The target is an SprT-like family protein from Bacteria candidate phyla.

Target sequence: MNNSGKQRDQGWLEDQLYSLWEEHFVDVPRPNPVLITFGRRSKRQLGCIKWADKKTQKIGRLTRHLVPGSYDDKRISIIIVTGYFKDTAIPDEVVLGTIAHEMCHYAHGFNSPLQQLYDHPHKGGVIRKEMQKRELGTLYKTANRWLKENWQNYLKSVR

Starting binder sequence: GLSPAEQREFDRQRLVQQIIGTLAAISDALDRAENRGVNTPAWRRDLAALIERVESLERQLKGV

Predicted structure:
């Protein structure tokens, strides 16, 4: 049974975020910590970015001395992807495309200390255009095609 | 790529973000024990792994 590793873990998820950041988002300022985690097994919302809860914000403040001067903002952003993405039957590209989508929201100032660039987070194809500009256009297309063709059948197969 | 100095700062930021996230997970696990009485073998194993992870990340941070 066969796929390398049957579940993705927290370390893998974090590695994907930081690889995307280093390779495709290095120009985006990072004035605050950006966390990532698996959430509940949401069937329709595959990813989101939000402000971390108050407990996590407090932990951030209590640990600021570990990196003095590295962050200008007290808030913490968190990217959450659906718990279904732990399953390696879903291609890496789908997970990476979802993470990159949320990184575009961060860059556009949504749930982020950066300047908000648009009135609406999805209107006008802003995510597609941003991903294309960052050389992630193929990732965007590949992830969306797989989801269109396979997501409902995947959900049926795991009940 | 990044210059060596930029790479070191990127690595430091990454490790601190991982530490914050892992500490938040520990806090959530402790809340479940306090509020709901969770104290299963699986819970104890998971908490121990989170604690070990913070220690590993801290060691890595010192190396950057």
């Amino acid at each position: 049974m066969n796929n390398s590793g049957k579940q993705r873990d927290q370390g893998w998820l974090e590695d994907q975020l930081y690889s995307l950041w280093e390779e495709h988002f290095v120009d985006v300022p990072r004035p605050n910590p950006v966390l990532i985690t698996f959430g509940r097994r949401s069937k329709r919302q595959l990813g989101c970015i939000k402000w971390a809860d108050k407990k996590t914000q407090k932990i951030g403040r209590l640990t600021r001395h570990l990196v003095p001067g590295s962050y200008d903002d007290k808030r913490i952003s968190i990217i959450i992807v659906t718990g279904y993405f732990k399953d390696t039957a879903i291609p890496d590209e789908v997970v990476l495309g979802t993470i990159a989508h949320e990184m575009c929201h961060y860059a556009h100032g949504f749930n982020s200390p950066l300047q908000q660039l648009y009135d609406h987070p999805h209107k006008g194809g802003v995510i597609r255009k941003e991903m294309q500009k960052r050389e992630l256009g193929t990732l965007y297309k590949t992830a969306n095609r797989w989801l269109k063709e396979n997501w409902q059948n995947y959900l049926k197969s795991v009940r | 790529g990044l210059s060596p100095a930029e790479q070191r700062e990127f690595d430091r930021q990454r490790l601190v973000q991982q530490i914050i996230g892992t500490l938040a997970a520990i806090s959530d696990a402790l809340d479940r024990a306090e509020n709901r009485g969770v104290n299963t073998p699986a819970w104890r194993r998971d908490l121990a792994a989170l604690i070990e992870r913070v220690e590993s990340l801290e060691r890595q941070l010192k190396g950057v």

All the structures and binding effects described here were predicted by computer, and none was measured.

The first step made two mutations in the binder's first helix, Ala5 to Glu and Gln7 to Arg. Ala5 had no lasting contact with the target, while Gln7 hydrogen bonded to the target's Glu22. The pair was predicted to stabilize the complex, and both were carried forward. Glu5 stayed clear of the target, but Arg7 formed a salt bridge with Glu22. Adding charge attraction to a polar contact is the likely benefit, though neither mutation was tried alone.

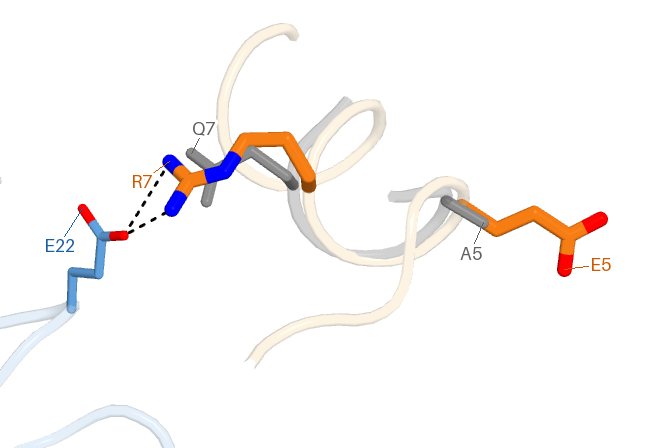
Gln7 to Arg and Ala5 to Glu, with the target's Glu22; old side chains are gray, new ones orange and target residues blue. Throughout, dashed lines are the polar contacts of just the one model drawn; the text goes by what most predictions agree on, which may be fewer bonds.

Next came Gln17 to Glu and Thr40 to Ser. Thr40 sat in a loop with no steady target contact. Gln17, midway along the first helix, hydrogen bonded to the target's Tyr18 and Val34 backbone and lay against Pro33 and Val34. This design was predicted to bind much more tightly and became the best design so far, with both mutations retained.

Glu17 kept those hydrogen bonds, added one to the target's Tyr71, and nestled against Pro33, Leu35 and Tyr71. The binder's Gln13 also reached the backbone of the target's Ser70. A carboxylate is a good acceptor for tyrosine hydroxyls, and Ser40 made no steady contact, so Glu17 is the more plausible source of the gain.

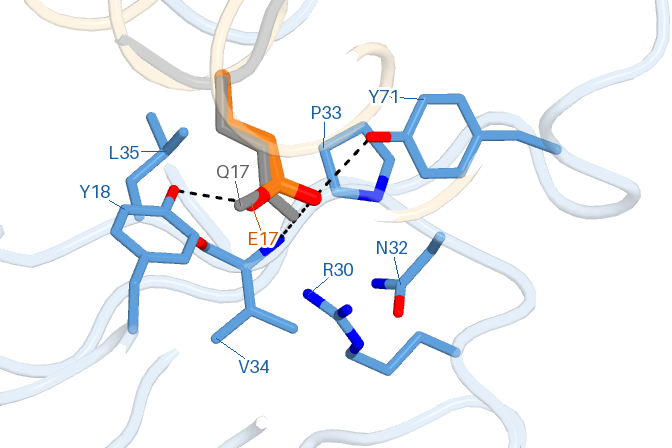
Gln17 to Glu, with the target's Tyr18, Pro33, Val34, Leu35 and Tyr71.

The third step combined Glu9 to Tyr with Gly21 to Glu. Glu9 hydrogen bonded to Ser70 in a target loop, and Gly21 only grazed the target's Leu35. Binding was predicted to be far weaker, and the mutations were dropped. The binder could not be placed reliably, so no contacts explain the result. A glutamate may simply not fit where glycine came so close to the target.

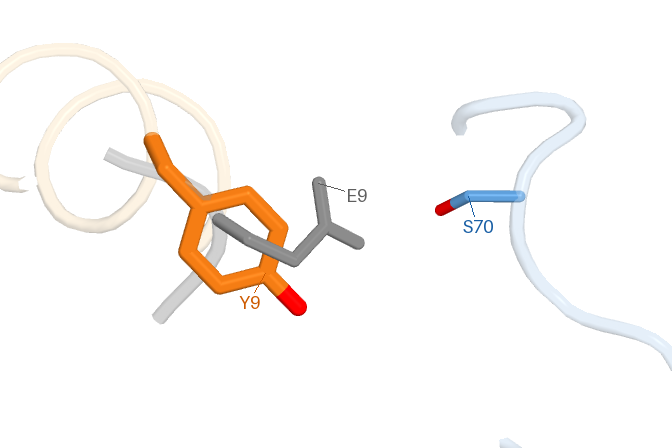
Glu9 to Tyr, with the target's Ser70.

Arg7 to His and Glu17 to Leu followed. Arg7 paired with the target's Glu22, and Glu17 bonded to its Tyr18, Tyr71 and Val34 backbone. The pair was predicted to destabilize the complex severely. Again there was no trustworthy structure to inspect, but histidine is shorter than arginine and mostly neutral, and leucine's side chain cannot hydrogen bond, so both polar anchors were probably compromised.

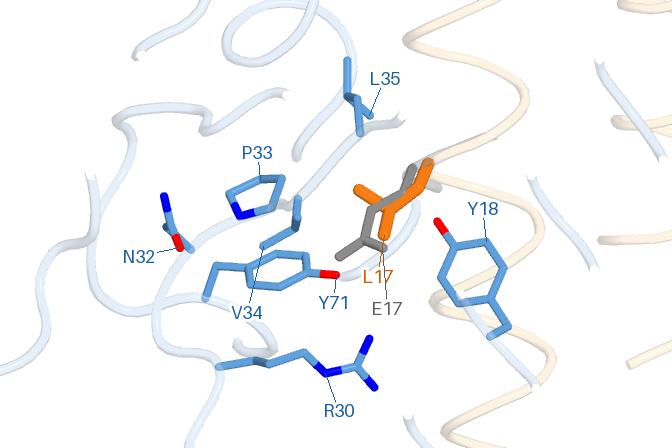
Glu17 to Leu, with the target's Tyr18, Val34 and Tyr71.

The fifth step made Arg7 to Ala and Ile20 to Val. Arg7 supplied the bridge to Glu22, while Ile20 rested in a nonpolar patch formed by the target's Pro33, Leu35, Ile59, Gly60 and Ile76. The variant was predicted to bind more weakly. Ala7 lost touch with the target, and Val20 reached only Ile59 and Gly60. Valine is just one carbon smaller, but it seemed to underfill the patch; the missing salt bridge may also have mattered.

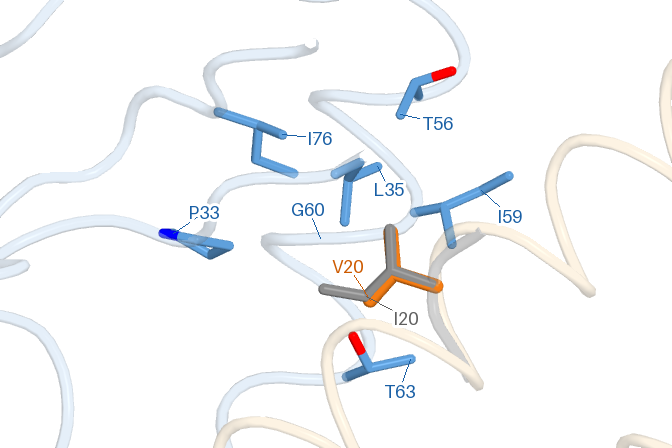
Ile20 to Val, with the target's Pro33, Leu35, Ile59, Gly60 and Ile76.

Then came Phe10 to Asp and Arg53 to Ala. Phe10 leaned on Tyr18, Trp21 and Glu22 of a target helix, and Arg53, on the binder's second helix, formed a salt bridge with the target's Glu14. The prediction was for a much less stable complex, and no dependable binding position emerged. Aspartate would put a negative charge beside aromatic rings and Glu22, while alanine could not pair with Glu14. Either could have been costly.

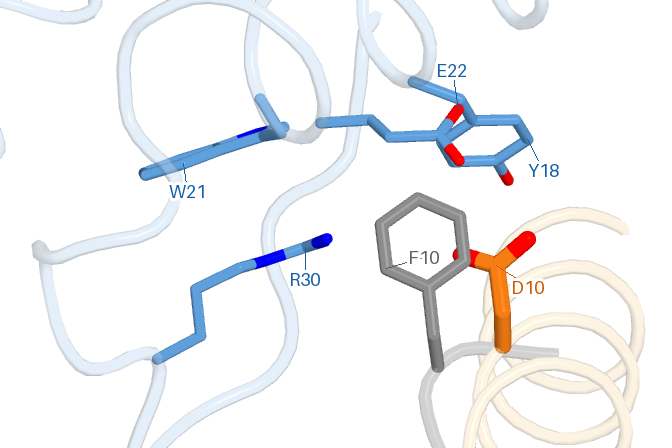
Phe10 to Asp, with the target's Tyr18, Trp21, Glu22 and Arg30.

The seventh step paired Val16 to Lys with Ile20 to Met. Val16 touched the target's Val67 and Tyr71, beside the patch that held Ile20. These mutations were predicted to destabilize the complex. Lys16 lay against Leu66 instead, Met20 met only Pro33 and Val67, and the hydrogen bond from Glu17 to the target's Tyr71 disappeared. Long, flexible side chains seemed to fit this surface less well than the branched originals.

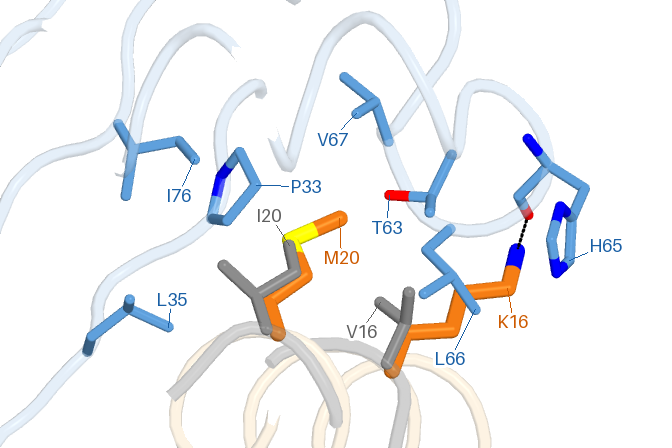
Ile20 to Met and Val16 to Lys, with the target's Pro33, Leu35, Leu66, Val67 and Ile76.

Glu9 to Ser and Glu17 to Trp came next, replacing the residues that bonded to the target's Ser70 and to its Tyr18, Tyr71 and Val34 backbone. The design was predicted to bind far more weakly. Ser9 made no steady contact. Trp17 spread across the target's Tyr18, Trp21, Arg30, Pro33 and Val34 but formed no hydrogen bonds, and the binder's Gln13 and Val16 stopped nestling against Tyr71. The broad ring apparently could not make up for the lost polar contacts.

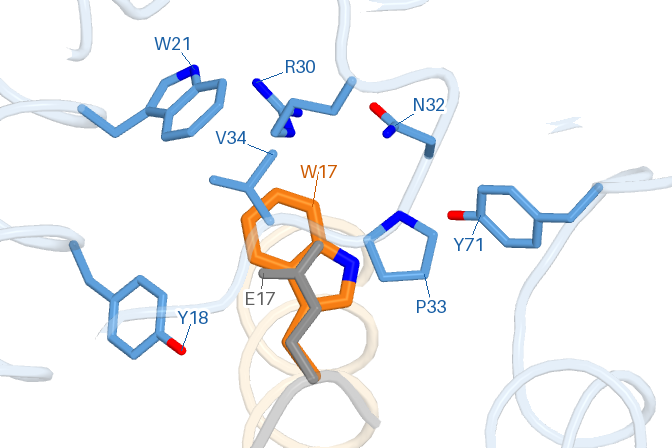
Glu17 to Trp, with the target's Tyr18, Trp21, Arg30, Pro33, Val34 and Tyr71.

The ninth step tried Arg7 to Phe and Asp28 to Asn. Both original residues formed salt bridges, Arg7 with the target's Glu22 and Asp28 with its Lys55. A large loss of stability was predicted. Phe7 and Asn28 merely brushed those partners. Asparagine has nearly the shape of aspartate without its charge, so the result suggests that charge pairing matters at one or both ends of the interface.

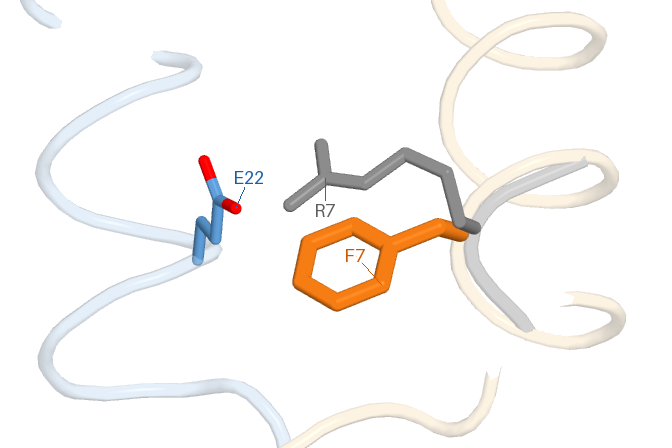
Arg7 to Phe, with the target's Glu22.

Phe10 to Ile was then combined with Leu23 to Thr. Phe10 covered the target's Tyr18, Trp21 and Glu22, and Leu23 touched its Ile59. This pair was predicted to weaken binding greatly. Thr23 still reached Ile59, whereas Ile10 held no contact at all. That points toward position 10, where a greasy side chain may not be enough without the reach and flat face of a ring.

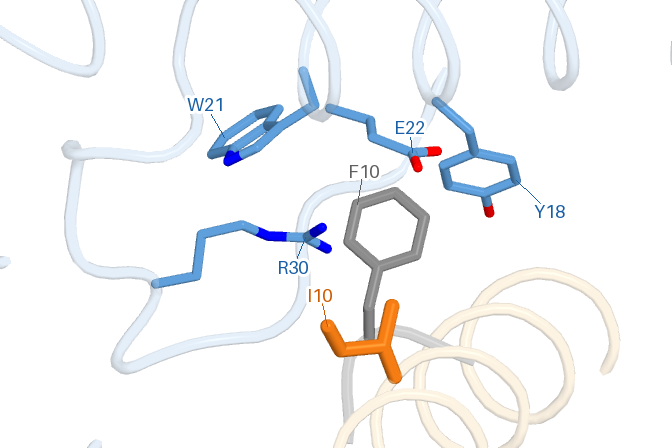
Phe10 to Ile, with the target's Tyr18, Trp21 and Glu22.

The eleventh step made Phe10 to Val and Asp28 to Glu, altering the ring beside the target's Tyr18 and Trp21 and the partner of its Lys55. The complex was predicted to be strongly destabilized. Neither new residue kept a steady contact, and the binder's Arg14 picked up a salt bridge to the target's Glu22 without rescuing the design. Valine was probably too short, and Glu28 showed that keeping a charge need not preserve a salt bridge.

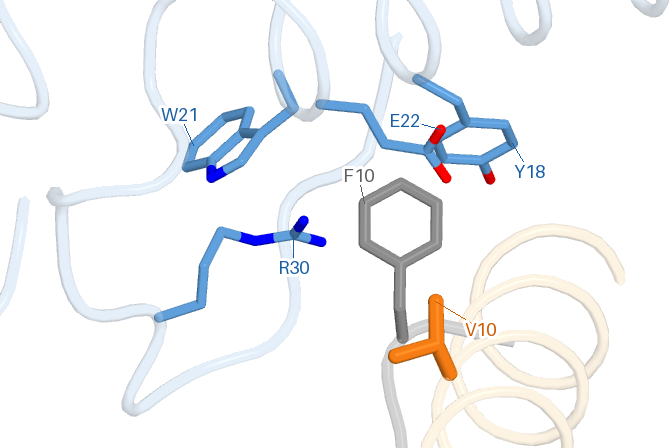
Phe10 to Val, with the target's Tyr18, Trp21 and Glu22.

Next were Glu9 to Ala and Glu17 to Pro. Glu9 held the target's Ser70, and Glu17 linked its Tyr18 and Tyr71. Much weaker binding was predicted. Ala9 lost its contact, and Pro17 sat against the target's Pro33, Val34 and Leu35 without hydrogen bonding. Proline also lacks the backbone NH that a helix relies on, so it may have strained the binder's main contact helix.

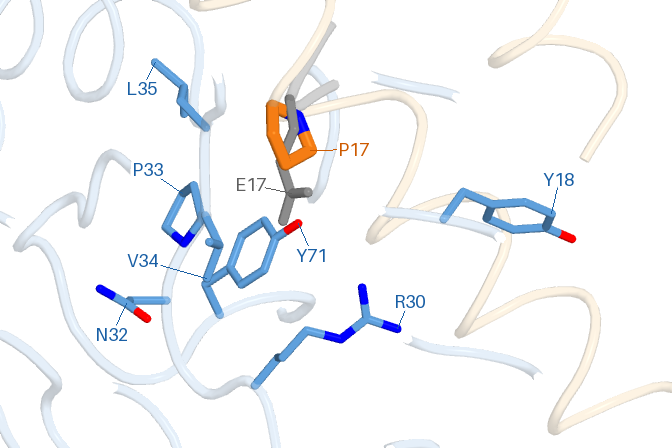
Glu17 to Pro, with the target's Tyr18, Pro33, Val34, Leu35 and Tyr71.

The thirteenth step introduced Arg7 to Tyr and Gln13 to His. Arg7 paired with the target's Glu22, while Gln13 hydrogen bonded to its Arg30, Ser70 backbone and Tyr71. The mutations were predicted to make the complex less stable. Tyr7 rested against Glu22 with no charge to offer. His13 bonded to Ser70 and still touched Tyr71, but lost the hydrogen bonds to Arg30 and Tyr71. Glutamine's flexible amide may be better at linking these partners.

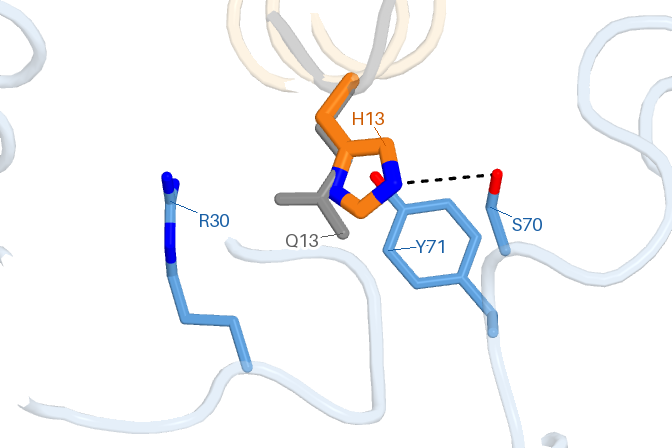
Gln13 to His, with the target's Arg30, Ser70 and Tyr71.

Glu17 to Ala and Gln18 to Met changed two neighbors. Glu17 bonded to the target's Tyr18, Tyr71 and Val34 backbone, and the binder's Gln18 to the target's Glu14. The design was predicted to bind more weakly. Ala17 only skimmed its surroundings, and Met18 touched Glu14 without a hydrogen bond. The loss was milder than in the designs with Leu, Trp or Pro at position 17, perhaps because alanine is small and suits a helix, although the accompanying mutations differed.

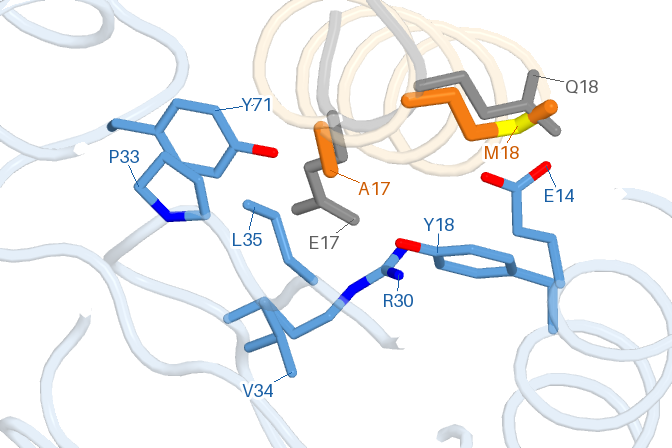
Glu17 to Ala and Gln18 to Met, with the target's Glu14, Tyr18, Val34 and Tyr71.

The fifteenth step joined Arg7 to Ile with Phe10 to Met. Both old residues contacted the target's Glu22, and Phe10 also met Tyr18 and Trp21. The prediction was a sharp drop in stability. Ile7 made no lasting contact, and Met10 reached Glu22 but neither aromatic residue. Losing a charge pair and ring contacts together probably loosened this end of the helix.

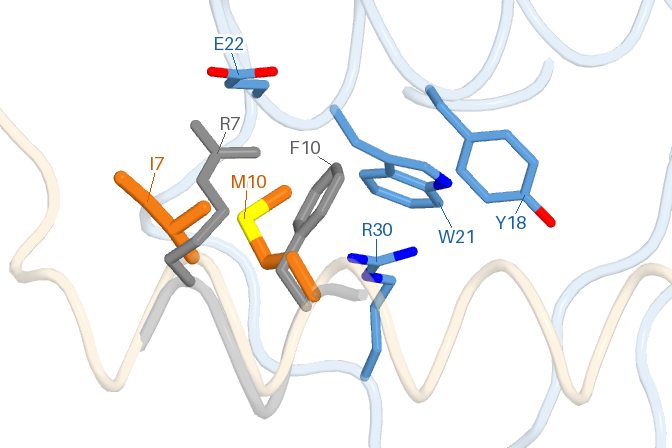
Phe10 to Met and Arg7 to Ile, with the target's Tyr18, Trp21 and Glu22.

Glu9 to Val and Arg14 to Tyr followed. Glu9 bonded to the target's Ser70, and Arg14 lay along its Tyr18. This variant was predicted to bind much more weakly. Val9 hardly reached Ser70. Tyr14 made new contacts with the target's Glu14 and Leu17, including a hydrogen bond to the Glu14 backbone, but the binder's Glu17 lost its bond to Tyr18. The new contacts may have come at the expense of more valuable ones.

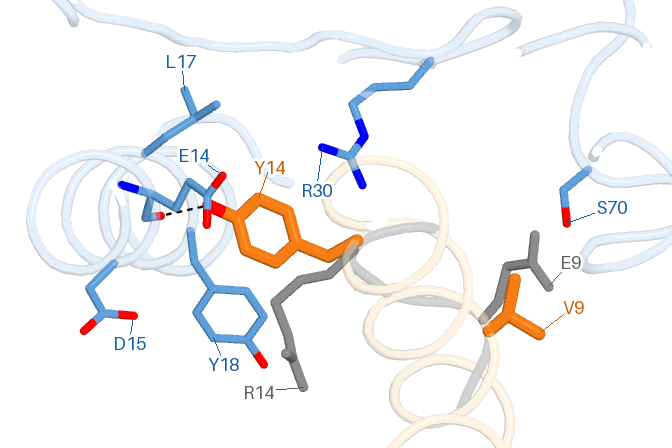
Arg14 to Tyr and Glu9 to Val, with the target's Glu14, Leu17, Tyr18 and Ser70.

The seventeenth step paired Glu17 to Ala with Ser27 to Asp. Glu17 bridged the target's Tyr18 and Tyr71, and Ser27 touched its Lys55. The pair was predicted to destabilize the complex. Asp27 gained a salt bridge to Lys55, but Ala17 again made only glancing contact. Whatever the extra charge pair offered, it apparently did not repay the lost central hydrogen bonds.

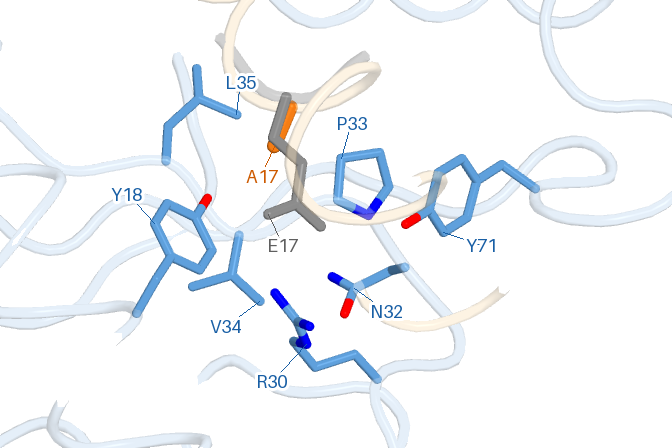
Glu17 to Ala, with the target's Tyr18, Val34, Leu35 and Tyr71.

Then came Phe10 to Met with Gln18 to Leu. Phe10 sat against the target's Tyr18, Trp21 and Glu22, and Gln18 hydrogen bonded to its Glu14. Binding was predicted to be far weaker. Met10 once more reached only Glu22, while Leu18 touched the target's Glu14 and Tyr18 without hydrogen bonding. Both Met10 designs fared very poorly, which suggests that methionine cannot stand in for the ring.

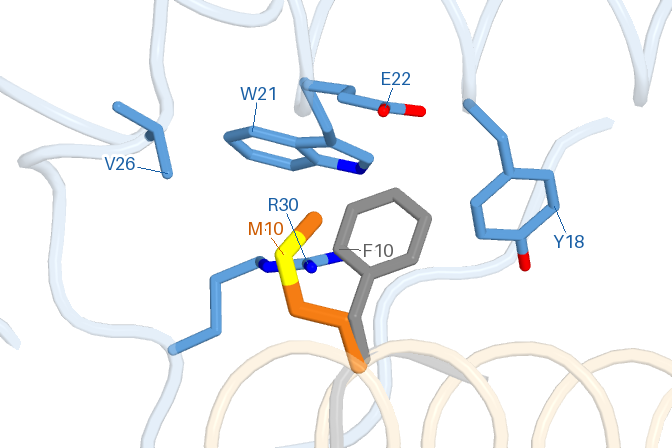
Phe10 to Met, with the target's Tyr18, Trp21 and Glu22.

The best design overall was the one from the second step, carrying Ala5 to Glu, Gln7 to Arg, Gln17 to Glu and Thr40 to Ser. It was predicted to bind much more tightly than the starting design, with a confidently modelled interface.

Final binder sequence: GLSPEERREFDRQRLVEQIIGTLAAISDALDRAENRGVNSPAWRRDLAALIERVESLERQLKGV

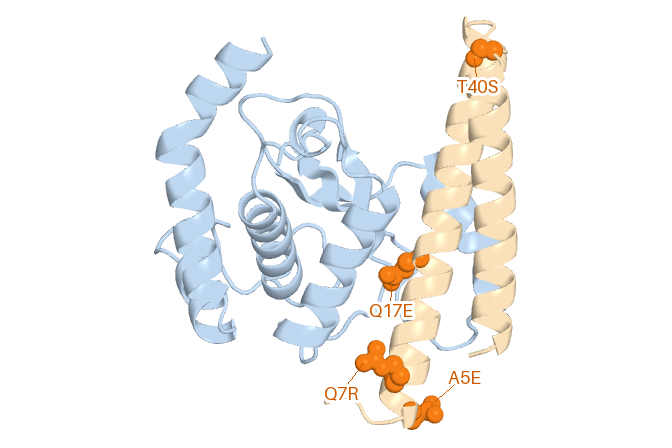
The whole final complex, with the target in pale blue, the binder in pale orange and the side chains that differ from the start as orange spheres.

Because mutations always came in pairs, the preferences of single positions are inferences. The predictions favor a binder whose first helix carries most of the interface. At its center, they favor glutamate at position 17 to bond with the target's Tyr18, Tyr71 and Val34 backbone, supported by Gln13 and Glu9 reaching toward the Ser70 loop. They favor phenylalanine at position 10 against the target's Tyr18 and Trp21, and branched nonpolar residues, Val16 and Ile20, on the surface formed by Val67, Pro33, Leu35 and Ile59.

Around this core, the predictions favor matched polar partners: Arg7 for the target's Glu22, Gln18 and Arg53 for its Glu14, and Asp28 for its Lys55, which the unvaried Asp31 also contacted. They disfavor replacing the ring at position 10 with aliphatic or acidic side chains, making position 17 nonpolar, shrinking or lengthening Ile20, and trading established hydrogen bonds or salt bridges for extra bulk.